The starting design is an antibody Fv modelled against a bacterial NifU-like domain protein. Its heavy chain (HC) lies across the target's strands and neighbouring loops, while its light chain (LC) reaches toward a helix.

Target: MYSKQVMEHFTRPRNVGYIDNPSVAIQYGDPTCGDCLLVFLLIEEDVIRDMKYKVLGCAAAIATASITSEMAIGRTLEQAMELTEKEVAVALGGLPPQKMHCSNLAVGALKAALRVYLAGDNPPDAVVSARGRASNHPPESDC

Starting design: VH: QITLKESGPTLVKPTQTLTLTCTVSGFSYTVDDDHWIRQPPGKALEWLGVISNLGNTAYNAAFMSRLTITKDNSKNQVVLTMNNMDPVDTATYYCARTDWRLFQLAYWGQGTLVTVSS VL: DIQMTQSPSSLSASVGDRVTITCKASQDIFRYLAWYQQKPGKAPKLLIYDASSRYTGVPDRFSGSGYGTDFTFTISSLQPEDIATYFCQQYSPGTSTFGQGTKLEIK

Here is the predicted structure of the unmutated complex.
């Protein structure tokens, strides 16, 4: 049974889309065998000014990505790196135990994007791409 | 700007193995996924499978016992191998690449007709 | 296996008509549905993704709607160049299925 917050963020997700010329963009997960999340960040003065995403996944994955985007915008990079899966689940009014891995996807994707940005990778074109190998951890069979 | 082109034999005999190569030209980072789709003459599109930028594959269950997709990123090539061809496998074979921002098949090759007959 | 049932299989309409094509999925696919246009001898072209979003360069007369299992593709005012076969496609993770196609002809 999903909370009102989960249902709201699933049916009216915030910040869905992409950013042209983002500070960093990544694909987290592999759409061939599991849930996948694209994350786009606009970062100015070490603050996340905007976050957009696209999800290929279930209702819980959509809802967690939506609330995570709201929680991340306005944070410094240091504060965003401290965001936890538990905080996301609490902000949604809880998640069923079997759906807790969906908060791992959203938070993991955000942190992976931040790690790419902080490493200073700067491909030609305005698009920065990364691989979300970490998305295959829990449960290890997702990819 | 991105161009895909299928190449390989246009005629194979029953029981033979088909190998098709999709060569991708133009700008693309390694985050895109590559698909093979076929279309028997006058019939619907049939999804065959996908290979991700990480090398993971997924196949249509109807074909998975005789289908292999591999990728050589150094050559920008995606290879379809399909064993034990039968006349019912006569089709136009397409490769297609996702627009990574959309998770969707925005870029298609022109296709190549493969005829399977004696 | 997710099956896509597309209807009608063919239809004829006049220039200026509103055309509606439907796809039904055998299970909930949320919004993970795309629509393609294919002209004879050509590869398919992406028109609509995520059920309702138009791809770059697609005219406003093409639209999509739906969520879950029932999806609709609409041409608001049919043009002569819209003669084609139209396909829906589901793209849940690790799998994809095309509908049977709808052949559109102009009277």
């Amino acid at each position: 049974m999903y909370s009102k917050q989960v249902m709201e963020h699933f049916t009216r997700p915030r910040n869905v889309g992409y950013i042209d010329n983002p500070s960093v963009a990544i694909q987290y997960g592999d759409p061939t065998c599991g849930d996948c999340l694209l994350v786009f960040l606009l970062i100015e003065e070490d603050v996340i000014r905007d976050m957009k995403y696209k999800v290929l996944g279930c209702a819980a994955a959509i809802a967690t990505a939506s609330i995570t985007s709201e929680m991340a915008i306005g944070r410094t990079l240091e504060q965003a790196m401290e965001l936890t899966e538990k905080e996301v689940a609490v902000a949604l009014g809880g998640l069923p135990p079997q759906k807790m891995h969906c908060s791992n996807l959203a938070v993991g994707a955000l942190k992976a994007a931040l790690r790419v940005y902080l490493a200073g990778d700067n491909p030609p074109d305005a698009v920065v791409s990364a691989r979300g190998r970490a998305s295959n951890h829990p449960p290890e069979s997702d990819c | 700007q991105i161009t895909l082109k299928e190449s390989g034999p246009t005629l194979v005999k029953p029981t033979q193995t088909l190998t098709l190569t999709c060569t991708v030209s133009g700008f693309s980072y390694t985050v895109d996924d590559d698909h093979w789709i076929r279309q028997p003459p006058g019939k619907a599109l049939e999804w065959l499978g996908v290979i991700s930028n990480l090398g993971n594959t997924a196949y249509n269950a109807a074909f998975m016992s005789r289908l292999t997709i591999t990728k050589d990123n150094s050559k920008n090539q995606v290879v379809l191998t399909m064993n034990n061809m039968d006349p019912v496998d006569t089709a136009t074979y397409y490769c297609a690449r996702t627009d990574w921002r959309l998770f969707q098949l925005a870029y298609w090759g022109q296709g190549t007709l493969v005829t399977v007959s004696s | 296996d997710i099956q896509m049932t597309q209807s009608p299989s063919s239809l004829s309409a006049s220039v200026g008509d509103r055309v509606t094509i439907t796809c039904k999925a055998s299970q909930d696919i949320f919004r993970y549905l795309a629509w393609y246009q294919q002209k004879p001898g050509k590869a398919p072209k992406l028109l609509i993704y995520d059920a309702s979003s138009r791809y770059t360069g697609v005219p406003d007369r093409f639209s999509g709607s739906g969520y879950g299992t029932d999806f609709t593709f609409t041409i608001s005012s049919l043009q002569p160049e819209d003669i084609a076969t139209y396909f829906c496609q589901q793209y849940s993770p690790g799998t994809s299925t095309f509908g049977q196609g709808t052949k559109l002809e102009i009277k």

Numbering is sequential along each chain. HC Trp100, Arg101 and Phe103 cover a largely hydrophobic surface that includes target Leu38, Phe40 and Leu56. Nearby, HC Ser52 and Asn56 hydrogen-bond to target Asp30. All structures and effects here are computed predictions, and real binding may differ.

## HC Leu102Ile

HC Leu102 only grazes target Tyr18, Leu38 and Lys54. Isoleucine is predicted to diminish binding. The variant has no reliable pose, and such light contacts do not explain the loss.

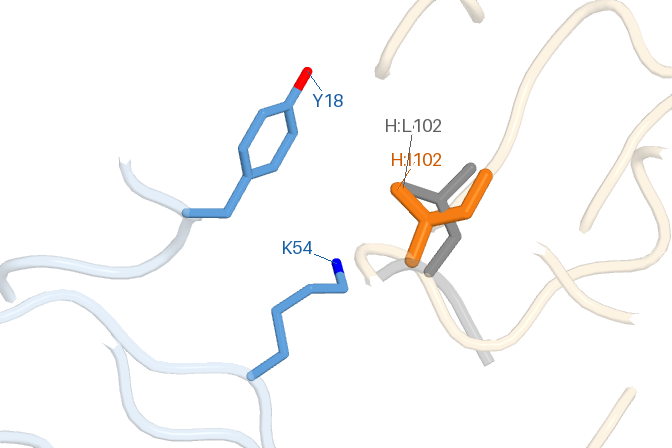
HC Leu102Ile is shown with the old side chain gray, the new one orange, and target Tyr18 and Lys54 blue. Only one of the repeated predictions is pictured each time, with dashes for its possible hydrogen bonds; some don't hold up in repeat predictions, and the text doesn't count them.

## HC Arg101Met

HC Arg101 lies against target Tyr18 and Phe40. Changing it to methionine is predicted to be harmful, and the binder's placement becomes uncertain. Methionine is also long and flexible, so the missing charged tip may be what matters.

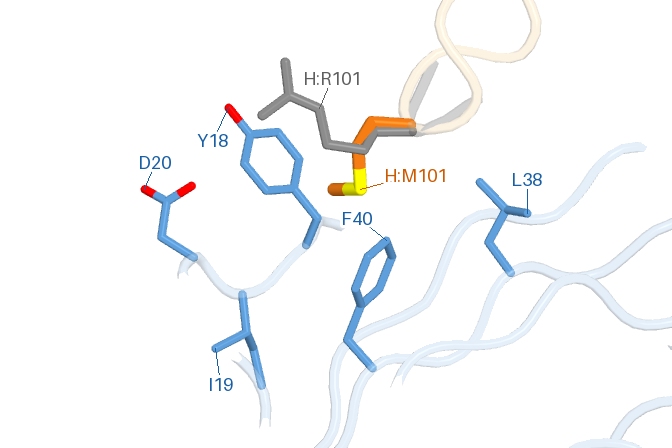
HC Arg101Met is overlaid on the earlier pose near target Tyr18, Asp20 and Phe40.

## HC Phe27Asn

Asparagine replaces HC Phe27, which rests on target Asp125. Predicted binding diminishes sharply. No dependable pose emerges; a small amide may supply neither the ring's contact nor its support for the surrounding loop.

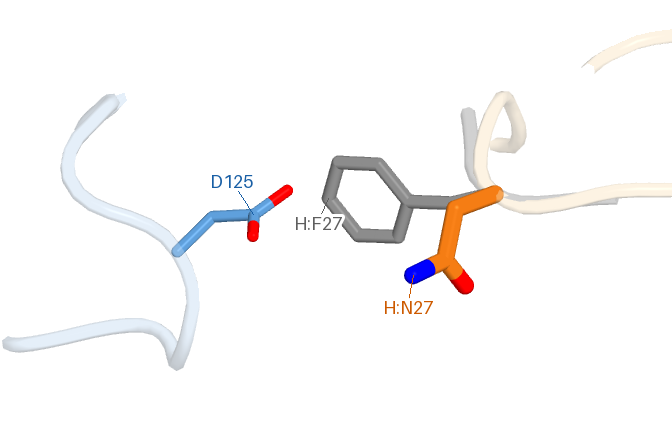
HC Phe27Asn is overlaid on the earlier pose beside target Asp125.

## HC Leu54Tyr and LC Gly94Phe

Aromatic residues replace HC Leu54, which brushes target Asp30, and LC Gly94, whose backbone hydrogen-bonds to that of target Pro31. The pair is predicted to be very harmful. The complex cannot be modelled confidently, and added bulk at either site could be responsible.

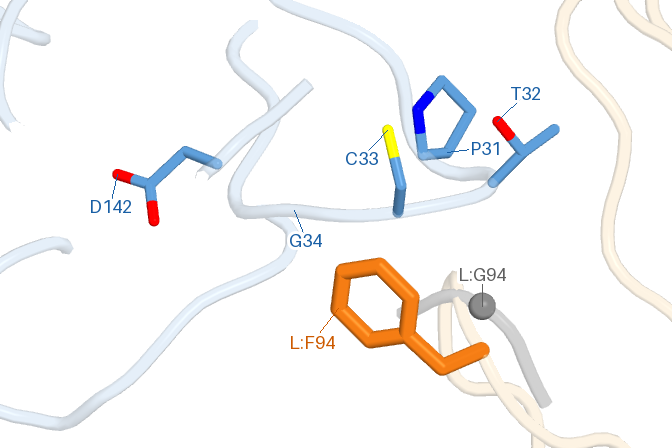
LC Gly94Phe is superimposed on the earlier pose near target Pro31, Thr32 and Cys33.

## LC Gly94Asn

Here only LC Gly94, the backbone partner of target Pro31, changes. Asparagine is predicted to diminish binding greatly, leaving no trustworthy pose. This close approach may require glycine's small size or backbone freedom.

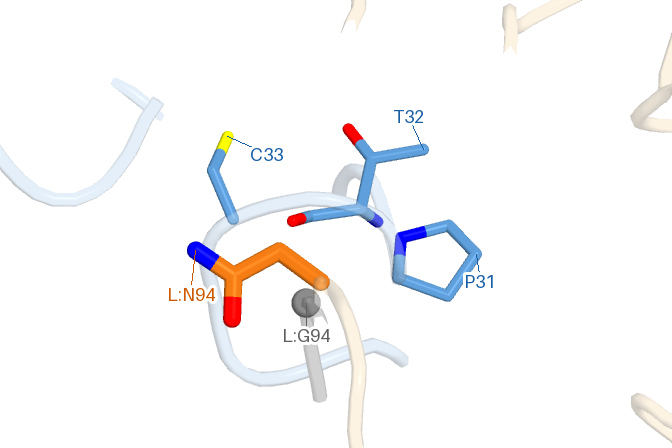
LC Gly94Asn is laid onto the earlier pose beside target Pro31, Thr32 and Cys33.

## HC Trp100Phe

HC Trp100 spans target Ala25, Phe40 and Val127. Phenylalanine here is predicted to be harmful. Its contacts are uncertain, but a single ring probably covers this nonpolar patch less fully.

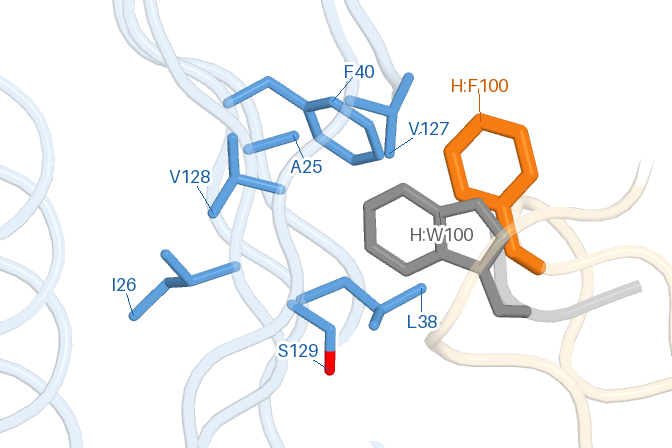
HC Trp100Phe appears with target Ala25, Phe40 and Val127.

## LC Asp50Gly and LC Gly94Pro

These mutations replace LC Asp50, salt-bridged to target Lys54, and LC Gly94, hydrogen-bonded to target Pro31. Together they are predicted to be highly harmful, with no clear pose. Glycine cannot form the salt bridge, and proline stiffens the backbone and lacks an amide hydrogen, but their effects cannot be separated.

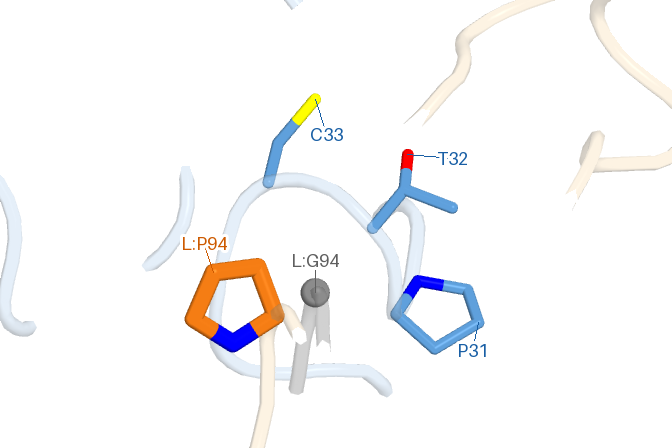
LC Gly94Pro sits beside target Pro31, Thr32 and Cys33.

## LC Phe30Tyr

LC Phe30 leans on Phe10 in a target helix. Tyrosine is predicted to boost binding and enters the working design. It keeps that contact, reaches target Ile62 and hydrogen-bonds to the backbone of target Phe10. The added hydroxyl likely provides a polar anchor without sacrificing aromatic packing.

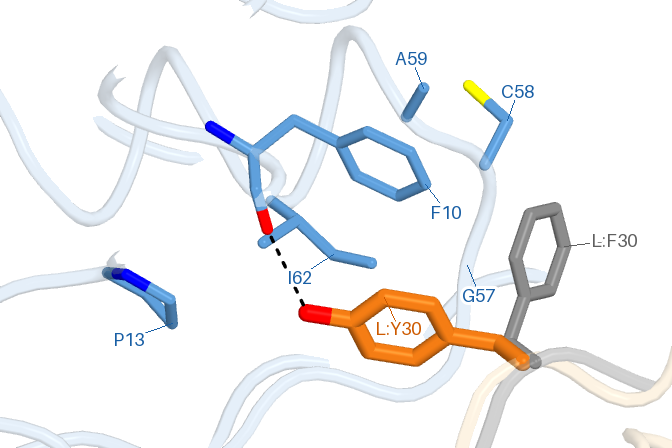
LC Phe30Tyr is drawn with target Phe10, Pro13 and Ile62.

## HC Asn56Tyr and HC Arg101Met

In the working design, HC Asn56 hydrogen-bonds to target Asp30, while HC Arg101 touches target Tyr18 and Phe40 and now forms a salt bridge with target Asp20. Mutating them to tyrosine and methionine is predicted to diminish binding severely. The tyrosine meets target Asp30 without a hydrogen bond, and the methionine retains only target Tyr18. Both lost polar interactions may contribute.

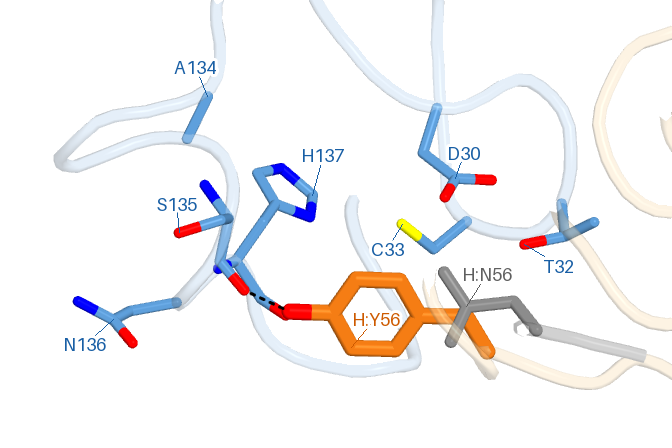
HC Asn56Tyr appears near target Asp30, Thr32 and Cys33.

## HC Phe103Val

HC Phe103 nestles among target Pro31, Cys36, Leu38, Lys54 and Leu56. A swap to valine is predicted to be very harmful. The pose is unresolved, plausibly because a short side chain cannot bridge these residues.

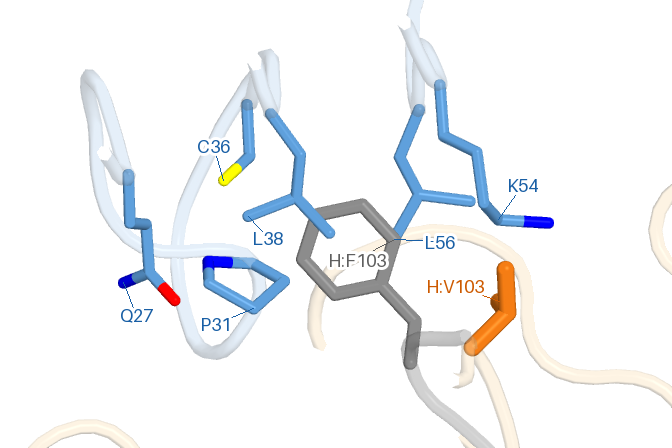
HC Phe103Val is overlaid on the earlier pose among target Cys36, Leu38 and Leu56.

## HC Trp100Leu

Leucine replaces HC Trp100, which currently contacts target Ala25 and Phe40. The mutation is predicted to diminish binding steeply, and no convincing pose remains. Together with the phenylalanine result, this suggests that the site needs tryptophan's broad surface as well as its hydrophobicity.

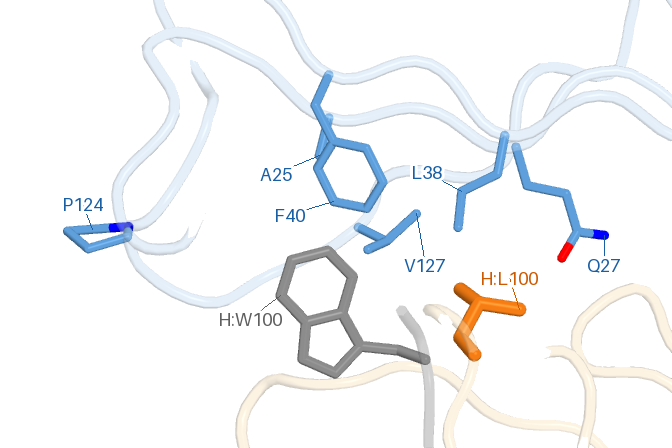
HC Trp100Leu is shown with target Ala25, Leu38 and Phe40.

## HC Val31Ile and HC Asp33Thr

HC Val31 skims target Gln27 and Val127, and HC Asp33 just reaches target Pro31. Substituting isoleucine and threonine is predicted to be helpful, and both join the working design. Isoleucine sits more snugly against the same two residues, while threonine's contact stays faint.

Elsewhere, HC Asn56, Ala58 and Leu102 gain packing against target Asp30, Thr32 and Lys54, respectively, while HC Trp100 loses target Ala25 and LC Tyr91 loses target Leu56. Fuller packing or removal of a charge near target Asp30 could explain the gain, but neither mutation is tested alone.

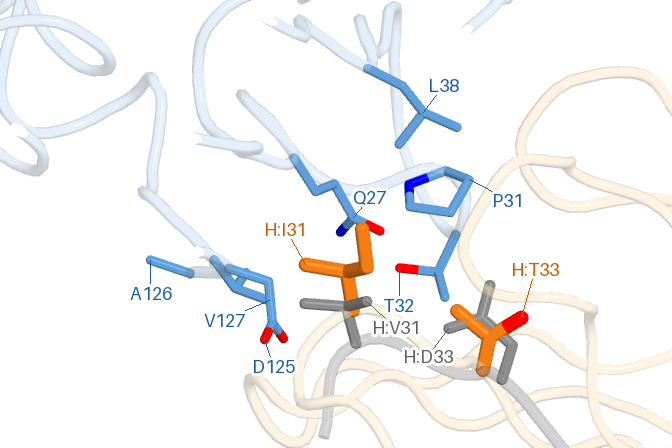
HC Val31Ile and Asp33Thr appear with target Gln27, Pro31 and Val127.

## HC Arg101Ile

HC Arg101 still engages target Tyr18, Phe40 and Asp20. With isoleucine there, binding is predicted to diminish greatly. Of those partners only Tyr18 remains, and several contacts elsewhere disappear, although HC Ile31 gains target Leu38. Lost reach and charge are the likely causes.

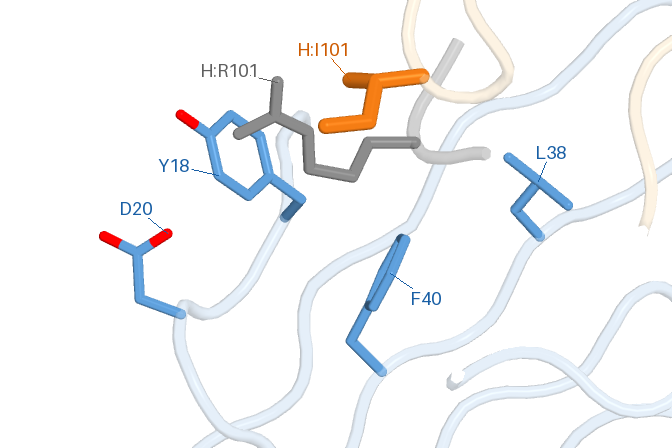
HC Arg101Ile is drawn beside target Tyr18, Asp20 and Phe40.

## LC Tyr32Ile

LC Tyr32 lies against target Val55 and Leu56 and hydrogen-bonds to the backbone of target Val55 and Gly57. Isoleucine is predicted to be harmful. It touches only target Leu56, while LC Tyr30 gains packing along target Gly57 to Ala59 but loses its hydrogen bond to target Phe10. Extra packing apparently cannot replace these polar anchors.

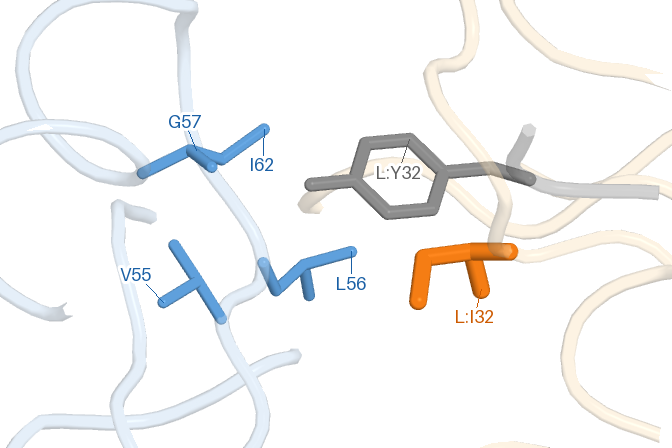
LC Tyr32Ile appears with target Val55, Leu56 and Gly57.

## HC Asp32Ser

HC Asp32 makes no consistent contact with the target. Serine is predicted to boost binding and is carried forward. It only grazes target Gln27, but neighbouring HC Ile31 trades target Val127 for Ala25 and Ile26 and gains a backbone hydrogen bond to target Asp125. The benefit seems indirect: a smaller, neutral residue may let the loop settle near that acidic group.

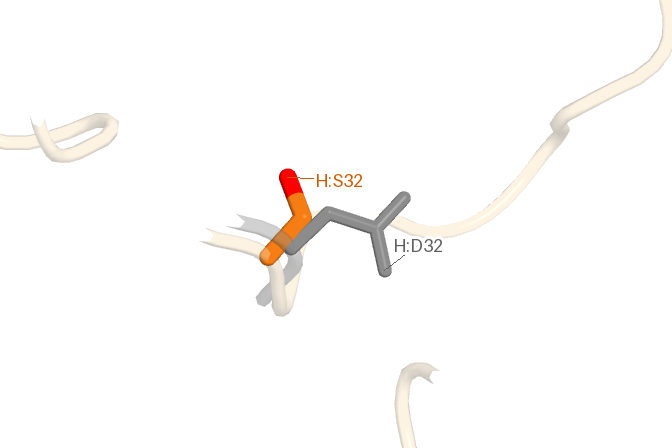
HC Asp32Ser is shown with no target residue close enough to draw.

## HC Arg101Pro

Proline replaces HC Arg101, the partner of target Tyr18, Phe40 and Asp20. This is predicted to be strongly harmful. Both aromatic contacts survive, but the salt bridge goes. Among other shifts, HC Thr30 loses a backbone hydrogen bond to target Asp125, and HC Ile31 leaves target Ala25 and Ile26. Lost charge fits every substitution tried here, and proline's rigidity may add to the cost.

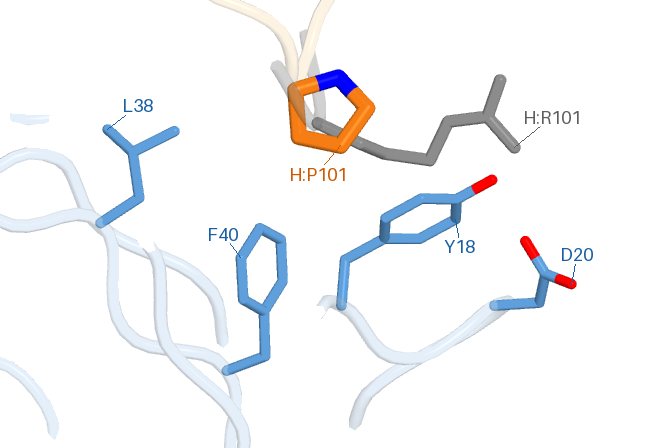
HC Arg101Pro sits near target Tyr18, Asp20 and Phe40.

## What the predictions favor

The best design combines HC Val31Ile, Asp32Ser and Asp33Thr with LC Phe30Tyr. Its interface is modelled confidently, and it is predicted to bind far better than the start.

Final design: VH: QITLKESGPTLVKPTQTLTLTCTVSGFSYTISTDHWIRQPPGKALEWLGVISNLGNTAYNAAFMSRLTITKDNSKNQVVLTMNNMDPVDTATYYCARTDWRLFQLAYWGQGTLVTVSS VL: DIQMTQSPSSLSASVGDRVTITCKASQDIYRYLAWYQQKPGKAPKLLIYDASSRYTGVPDRFSGSGYGTDFTFTISSLQPEDIATYFCQQYSPGTSTFGQGTKLEIK

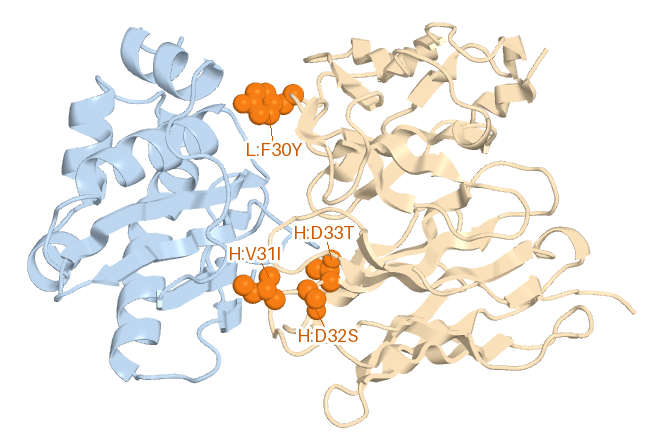
The final complex shows the target in pale blue and the binder in pale orange, with mutated side chains as orange spheres.

The predictions favor large aromatics over the target's strands: HC Trp100 against target Ala25 and Phe40, and HC Phe103 against target Cys36, Leu38 and Leu56. Between them, HC 101 prefers arginine, which combines packing with a salt bridge to target Asp20, and HC 102 prefers leucine to isoleucine.

Around this core, tyrosines at LC 30 and 32 supply both packing and hydrogen bonds to the target backbone. At HC 31 to 33, isoleucine followed by small, neutral polar residues is favored over the original acidic stretch.

The modelled results argue against shrinking the core aromatics, neutralizing HC Arg101, making HC Phe27 small and polar, or adding a side chain at LC Gly94. HC Asn56 and LC Asp50, the polar partners of target Asp30 and Lys54, also look worth keeping, though neither is mutated on its own.